The target was a bacterial UBC core domain-containing protein.

Target sequence: MLPAIDEDHLRARAPDSVVSLDGGMICVLIPSFPLPANFTKTNADLLLRLSPGYPDVPPDMWWFEPPVLRADGRPIAATDVHENYLGRTWQRWSRHLAPGQWRSGIDSLESFLALVRKELEMAAKVLAA

Starting nanobody sequence: DVQLVESGGGLVQAGGSLRLSCAASGFTFSDRQMYWGRQAPGKGREWVSGISHDSRFAAYASSVKGRFTISRDNAKNTLYLQMNNLKPEDTALYYCAKLIEGGESEDDLDDYSYWGQGTQVTVSS

The two are predicted to dock like this:
């Protein structure tokens, strides 16, 4: 079960989201998650996989289906591995919170999704040649 | 353990075509996104194209879009680049590439990728 603050957030901001159990993890599926410019698609389905100890155990990594690719053919670091969950194949984004970055009782799915959005904006940047 | 072996390069006149191949071994090819890069004389290495593990999505540098087509054959562990309407500015050493886990900075991608030895493409004017 998700904390009430997270359920309220998903209901308000991602009403089509689906929460389920898979392999002992709490899976939060957010369909058609918006992507910034410079990717091949404008949205993708986002999967979060949360430990039963969430929120005391922080979220780790996230997954997209279809794969999120830059439109210019440049790779995105640490996103080339795919894993199977919920009967689908997902692109894993191997990003990890630093020690102490997650504050139990303060951080939530709202703050984690803000991090996901920030990482997408960083991955979308056009770098000087 | 990881090996990427490019072939199919050569000398071709402007407007011509070539098809590059990359034989891959030492990893589960069908689970990984694959890329082509190139390095022209006197220039840094640049990324050319990428393809999803299942071929459903491909992306291209603006300089090659519409002329080059990336593809893969997962049963043969082989990556391809079909290059049409070649121009002298396409002259480069062409590499296939696979990312190494652990690199999280976009500035470090070259250092956190496996590269083949490359195949030379020379386009005469």
């Amino acid at each position: 079960m998700l904390p009430a603050i997270d359920e309220d957030h998903l209901r308000a901001r991602a009403p089509d989201s689906v929460v389920s159990l898979d392999g002992g993890m709490i899976c939060v599926l957010i369909p058609s998650f918006p992507l910034p410019a410079n990717f091949t698609k404008t949205n993708a389905d986002l999967l979060l996989r949360l430990s039963p100890g969430y929120p005391d155990v922080p979220p780790d990594m996230w997954w997209f289906e279809p794969p999120v690719l830059r439109a210019d053919g440049r790779p995105i670091a640490a996103t080339d591995v795919h894993e199977n969950y919920l009967g689908r194949t997902w692109q894993r984004w191997s990003r990890h919170l630093a020690p102490g970055q997650w504050r139990s009782g303060i951080d939530s799915l709202e703050s984690f999704l803000a991090l996901v959005r920030k990482e997408l904006e960083m991955a979308a940047k056009v770098l000087a040649a | 353990d990881v090996q990427l072996v490019e072939s199919g390069g050569g000398l071709v006149q402007a407007g011509g075509s070539l098809r590059l191949s990359c034989a891959a071994s030492g990893f589960t090819f069908s689970d990984r996104q694959m890329y082509w890069g190139r390095q022209a004389p006197g220039k840094g290495r640049e990324w050319v194209s990428g393809i999803s593990h299942d071929s459903r999505f491909a992306a291209y540098a603006s300089s090659v879009k519409g002329r080059f087509t990336i593809s893969r054959d997962n049963a043969k562990n082989t990556l391809y680049l079909q290059m049409n309407n070649l121009k002298p500015e396409d002259t480069a050493l062409y590499y296939c590439a696979k990312l190494i886990e652990g690199g999280e900075s976009e500035d470090d991608l070259d250092d956190y990728s496996y590269w083949g030895q490359g195949t030379q493409v020379t386009v005469s004017s």

Every structure and binding effect described here was computed, not measured.

## Step 1: Positions 53 and 55

Changing H to T at position 53 and S to G at position 55, both in the binder's CDR2 (numbered sequentially), raised predicted affinity greatly. T53 kept the histidine's hydrogen bond and packing with target H82, while position 55 stayed unengaged. Binder Q33 gained hydrogen bonds to target D80 and H82, although binder R56 and Y60 lost their links to target E65 and A71. Smaller residues perhaps let the loops settle closer, but neither change was tested alone. This became the parent sequence.

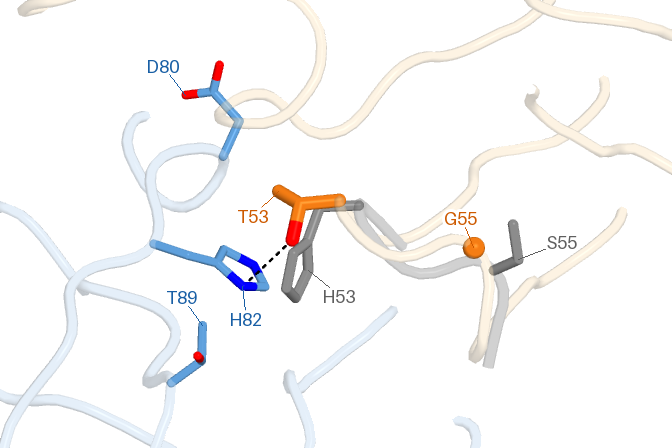
H to T at position 53 and S to G at position 55, with old side chains gray, new ones orange and target D80, H82 and T89 blue. Throughout, dashed lines are the polar contacts of just the one model drawn; only those that persist from model to model count as bonds in the text.

## Step 2: Positions 57 and 109

F to M at position 57 (CDR2) with L to Q at position 109 (CDR3) was predicted to weaken binding sharply. F57 had rested on target K41, P66 and P67, and L109 on target R74, P75 and A77. The binder now docked differently, with M57 against another patch and Q109 disengaged, possibly because both proline surfaces had lost well-fitting partners. The parent sequence stayed.

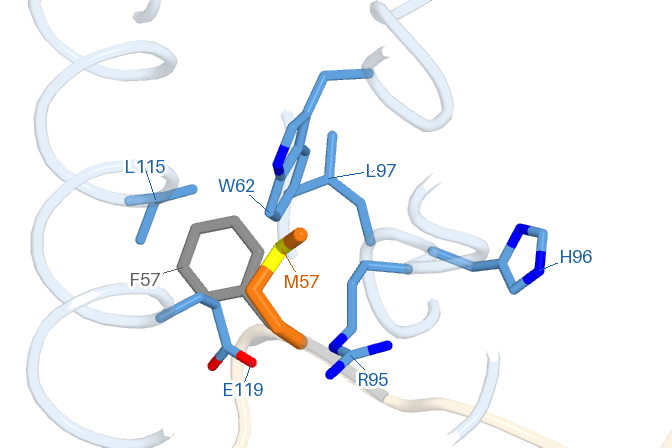
F to M at position 57 near target W62, L97 and L115, with the old binder overlaid on the new pose.

## Step 3: Positions 105 and 106

With S to I at position 105 and E to L at position 106, in CDR3, the design was far less likely to bind, by the model. S105 had only grazed target A77, but E106 had hydrogen-bonded to that residue's backbone and formed a salt bridge with target R95. Leucine's side chain can do neither, which may explain why no reliable complex emerged.

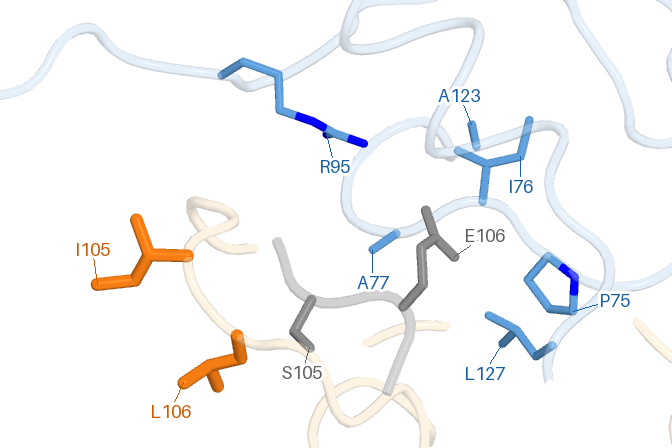
S to I at position 105 and E to L at position 106, overlaid on the parent pose near target A77 and R95.

## Step 4: Positions 50 and 103

G to K at position 50 (CDR2) and G to A at position 103 (CDR3) made predicted affinity fall steeply. G50 had brushed target G73, and G103 had shared a backbone hydrogen bond with target A78. In the altered pose, K50 faced the like charge of target R95 and A103 merely skimmed target L127. The original fit may have lacked room for these side chains.

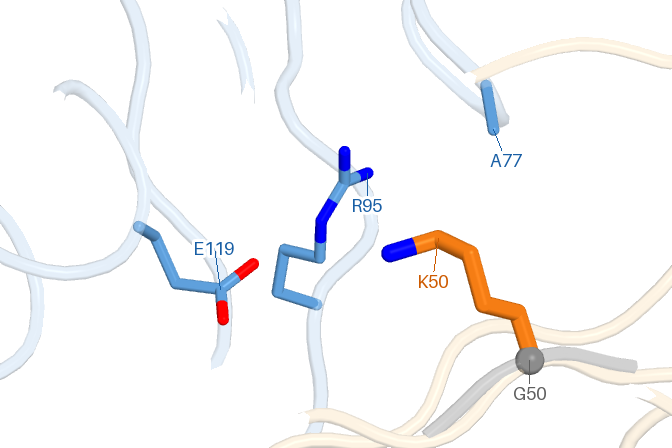
G to K at position 50 near target A77, R95 and E119, with the old binder overlaid on the new pose.

## Step 5: Positions 50 and 59

G to D at position 50 plus A to R at position 59, in CDR2, was far inferior by the computed score. Both small residues had lightly touched the target loop around G73. The variant could not be placed with confidence, suggesting that this spot tolerated bulk or charge poorly.

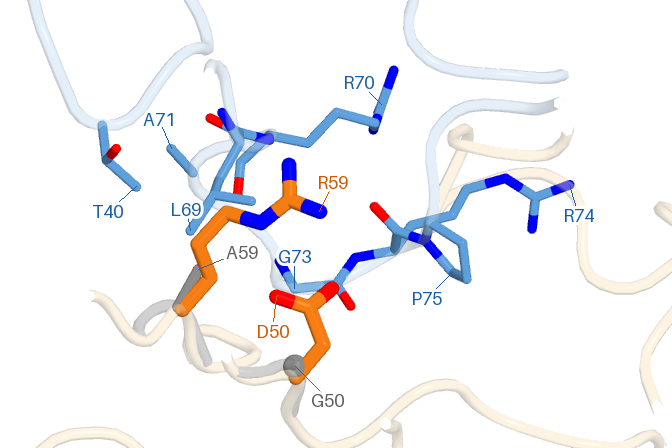
G to D at position 50 and A to R at position 59, overlaid on the parent pose near target R70, A71 and G73.

## Step 6: Positions 35 and 99

After Y to F at position 35 (CDR1) and L to H at position 99 (CDR3), predicted affinity dropped heavily. Both original residues had leaned on target P75, with L99 also reaching target D80. No dependable pose remained to show whether the missing hydroxyl or the more polar histidine mattered more.

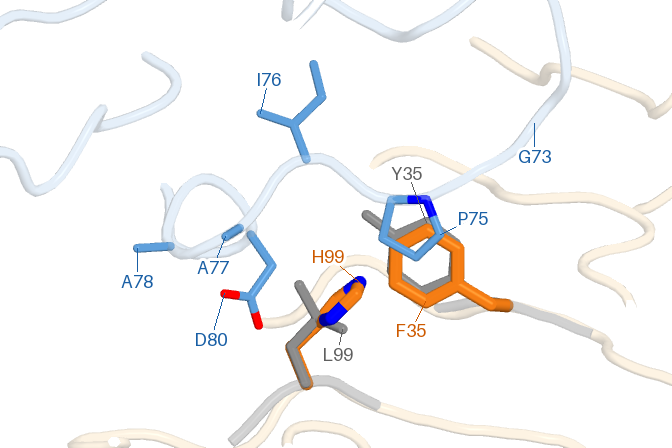
Y to F at position 35 and L to H at position 99, overlaid on the parent pose near target P75 and D80.

## Step 7: Positions 105 and 109

In CDR3, S to T at position 105 and L to T at position 109 were predicted to weaken binding greatly. Position 105 still grazed target A77, while T109 kept target P75 and A77 but lost R74. Binder E106 lost its packing on target I76 and hydrogen bond to A77, and binder T53 its hydrogen bond to target H82. Threonine may have been too short to replace leucine.

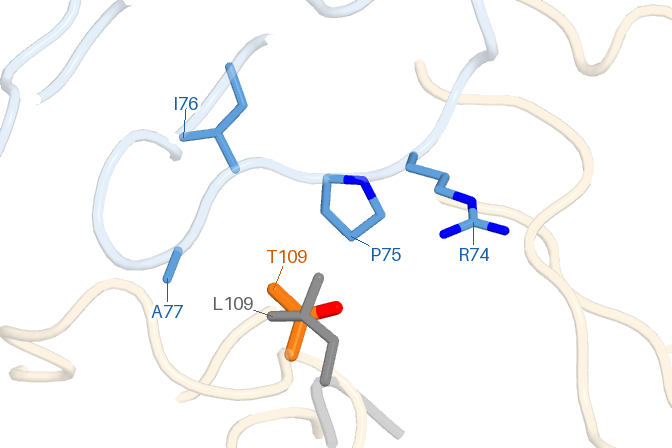
L to T at position 109 beside target R74, P75, I76 and A77.

## Step 8: Positions 35 and 105

Y to P at position 35 (CDR1) with S to D at position 105 (CDR3) made binding much less likely, by the model. The aromatic ring that had met target P75 was gone, and no convincing complex formed. Proline may also have disturbed the binder's strand, though the aspartate could have contributed.

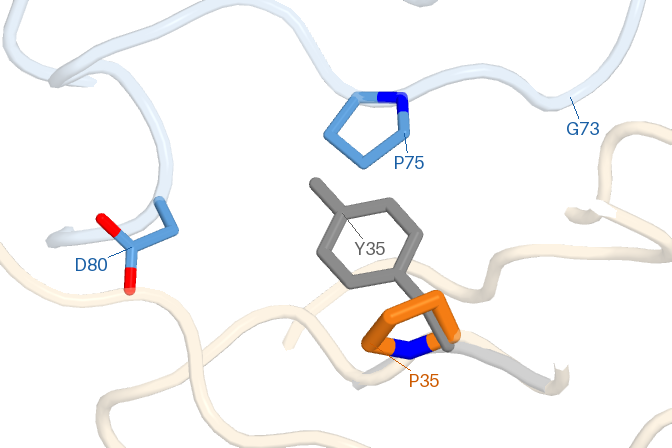
Y to P at position 35, overlaid on the parent pose near target G73, P75 and D80.

## Step 9: Positions 101 and 109

The CDR3 pair E to M at position 101 and L to T at position 109 lowered predicted affinity drastically, leaving the pose uncertain. E101 had made only glancing contact with target V81. Suspicion therefore fell on losing L109's packing, as in step 7, although that change was never isolated.

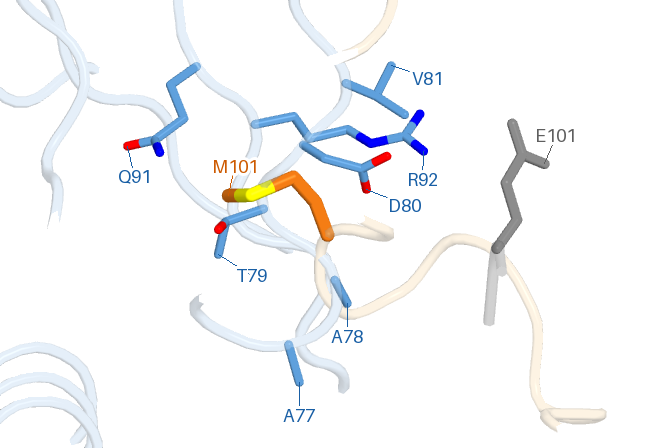
E to M at position 101, overlaid on the parent pose near target V81 and R92.

## Step 10: Positions 50 and 109

G to H at position 50 (CDR2) and L to W at position 109 (CDR3) proved far inferior by the computed score, with no trustworthy pose. Glycine and leucine had lain along the target loop from G73 to A77, where two large rings plausibly caused crowding.

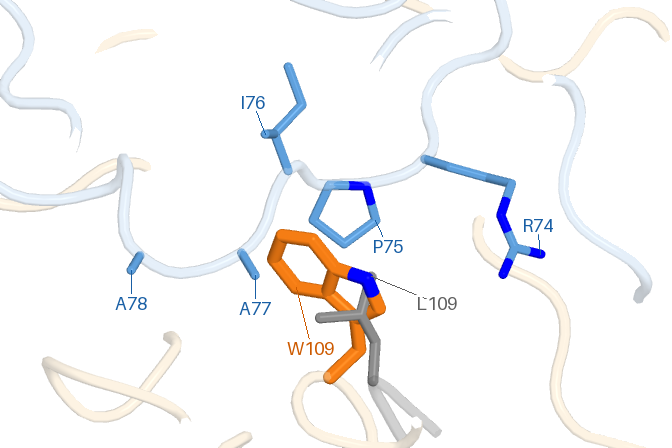
L to W at position 109 with target R74, P75 and A77.

## Step 11: Positions 57 and 99

Combining F to W at position 57 (CDR2) with L to I at position 99 (CDR3) was predicted to weaken binding severely. F57 had covered target P66 and P67, and L99 target P75 and D80, but the variant found no secure placement. Both replacements were hydrophobic, so shape probably mattered at one or both sites.

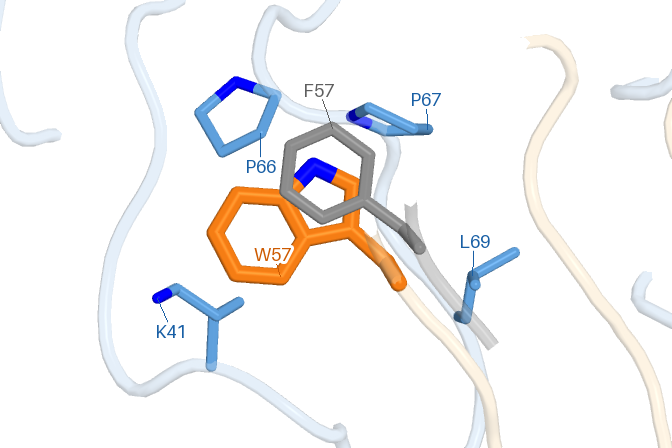
F to W at position 57 with target K41, P66, P67 and L69.

## Step 12: Positions 103 and 106

With G to F at position 103 and E to Y at position 106, in CDR3, predicted affinity plunged and the docking became unreliable. Phenylalanine may have obstructed the backbone's approach to target A78, while tyrosine lacked the charge that had paired with target R95.

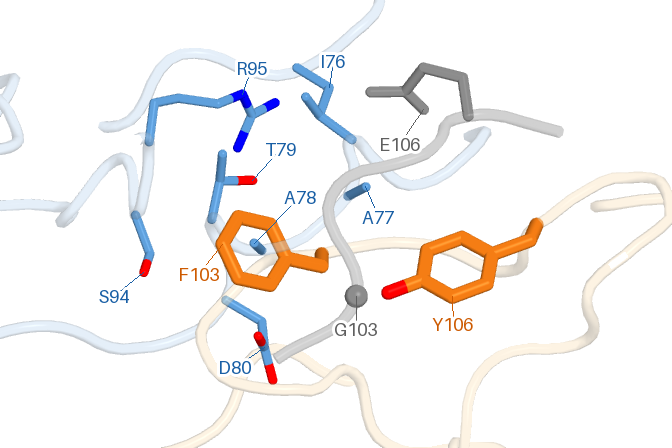
G to F at position 103 and E to Y at position 106, overlaid on the parent pose near target A78 and R95.

## Step 13: Positions 52 and 59

S to Y at position 52 and A to E at position 59, in CDR2, left the design much less likely to bind, by the model. S52 had just reached target P67, and A59 target T40, R70, A71 and G73. No credible pose emerged, so these light contacts may have marked tight spaces.

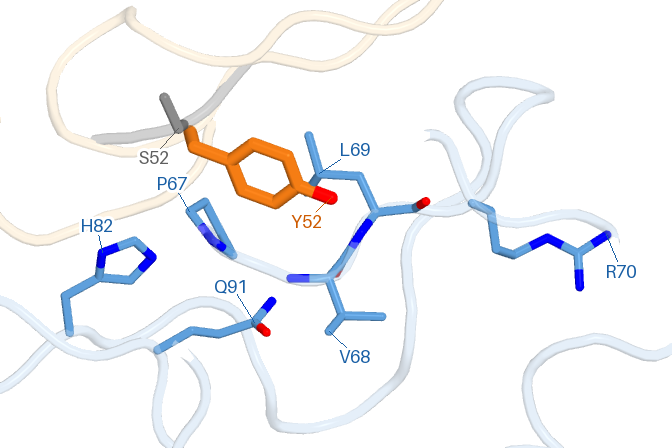
S to Y at position 52, overlaid on the parent pose near target P67 and L69.

## Step 14: Positions 57 and 113

F to Y at position 57 (CDR2) with S to T at position 113 (CDR3) was predicted to strengthen binding. Y57 preserved the packing against target K41, P66 and P67, consistent with aromatic rings stacking well on proline. Position 113 made no lasting contact before or after, and binder E106 gained packing against target V126. The contacts did not clearly explain the gain. Both changes entered the parent sequence.

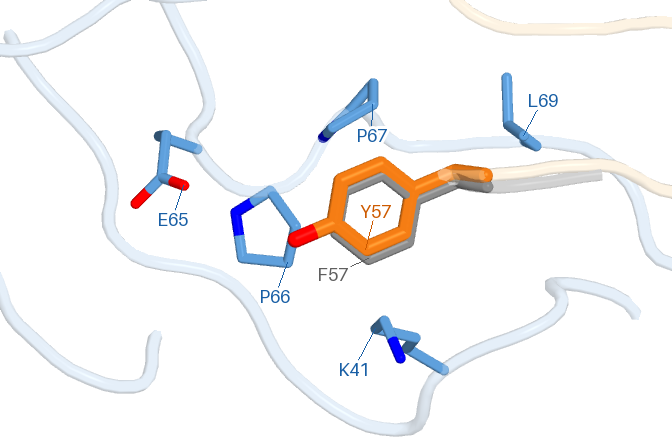
F to Y at position 57 beside target K41, P66 and P67.

## Step 15: Positions 31 and 32

In CDR1, D to E at position 31 and R to E at position 32 cut predicted affinity sharply. Position 31 remained peripheral, but R32's salt bridge with target D80 gave way to two neighboring negative charges. Repulsion probably explained why binder Q33 also lost its hold on target D80 and its hydrogen bond to H82. Neither change was kept.

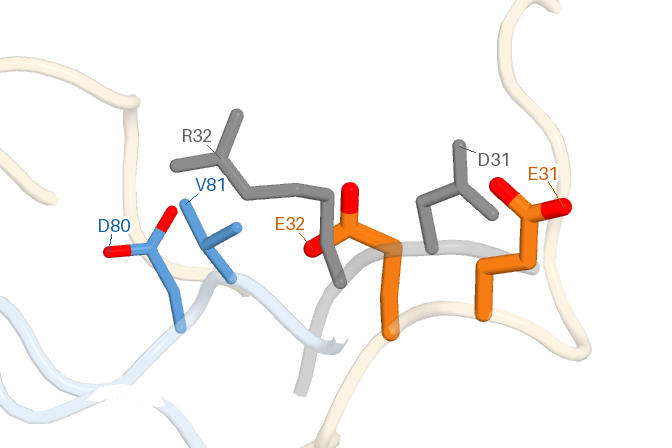
D to E at position 31 and R to E at position 32 beside target D80 and V81.

## Step 16: Positions 33 and 99

Q to N at position 33 (CDR1) with L to R at position 99 (CDR3) was much inferior by the computed score. R99 gained a salt bridge to target D80, which binder N33 and Y35 also hydrogen-bonded. However, binder R32 lost its own bridge there, and the shorter N33 lacked glutamine's bonds to target H82 and Q91. The new contacts apparently displaced more useful ones.

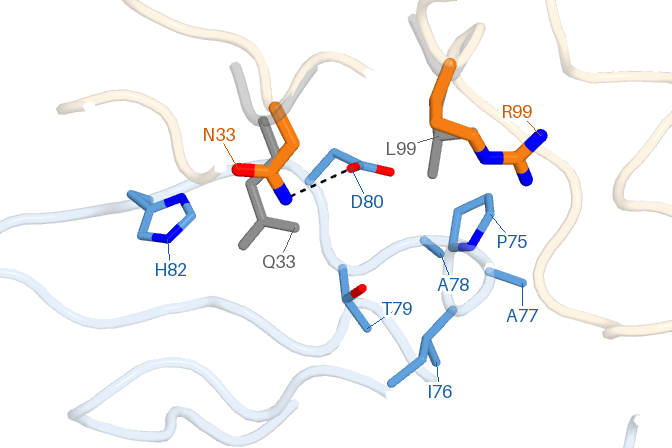
Q to N at position 33 and L to R at position 99 beside target P75, D80 and H82.

## Step 17: Positions 31 and 33

After D to G at position 31 and Q to H at position 33, in CDR1, predicted affinity rose. G31 remained peripheral, and H33 kept the backbone bond and packing with target D80 and the hydrogen bond to H82, though not that to Q91. Binder K65 and E106 each lost a contact, so the contacts did not explain the rise; removing an acid near target D80 may have helped. Both changes were kept.

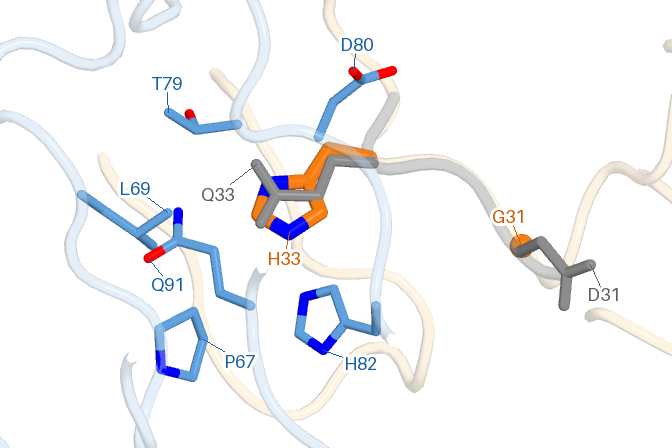
D to G at position 31 and Q to H at position 33 beside target D80, H82 and Q91.

## What the predictions favored

The best design combined steps 1, 14 and 17. It had a confidently modelled interface and far higher predicted affinity than the start.

Final sequence: DVQLVESGGGLVQAGGSLRLSCAASGFTFSGRHMYWGRQAPGKGREWVSGISTDGRYAAYASSVKGRFTISRDNAKNTLYLQMNNLKPEDTALYYCAKLIEGGESEDDLDDYTYWGQGTQVTVSS

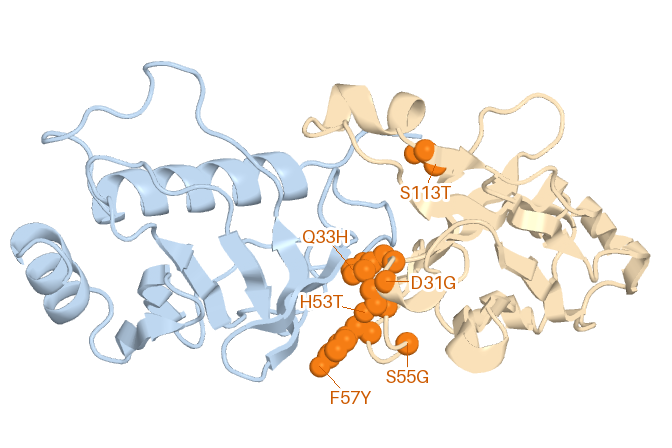
The final complex, with the target pale blue, the binder pale orange and side chains differing from the start as orange spheres.

The predictions favored well-fitted packing around the target's prolines: binder Y35, W47, L99 and L109 around target P75, and tyrosine or phenylalanine at position 57 against target P66 and P67. Around target D80 and H82, they favored a positive R32, a hydrogen-bonding histidine or glutamine at 33 and a compact T53. Hydrogen bonds from binder A61, E104 and E106 to target D72, H96 and A77, respectively, extended the interface.

Because changes came in pairs, these individual preferences remained inferences. The patterns to avoid were bulk or charge at the small binder positions 50, 52, 59 and 103, an acid at 32, loss of the glutamate at 106, and replacement of Y35, L99 or L109, even with similar residues.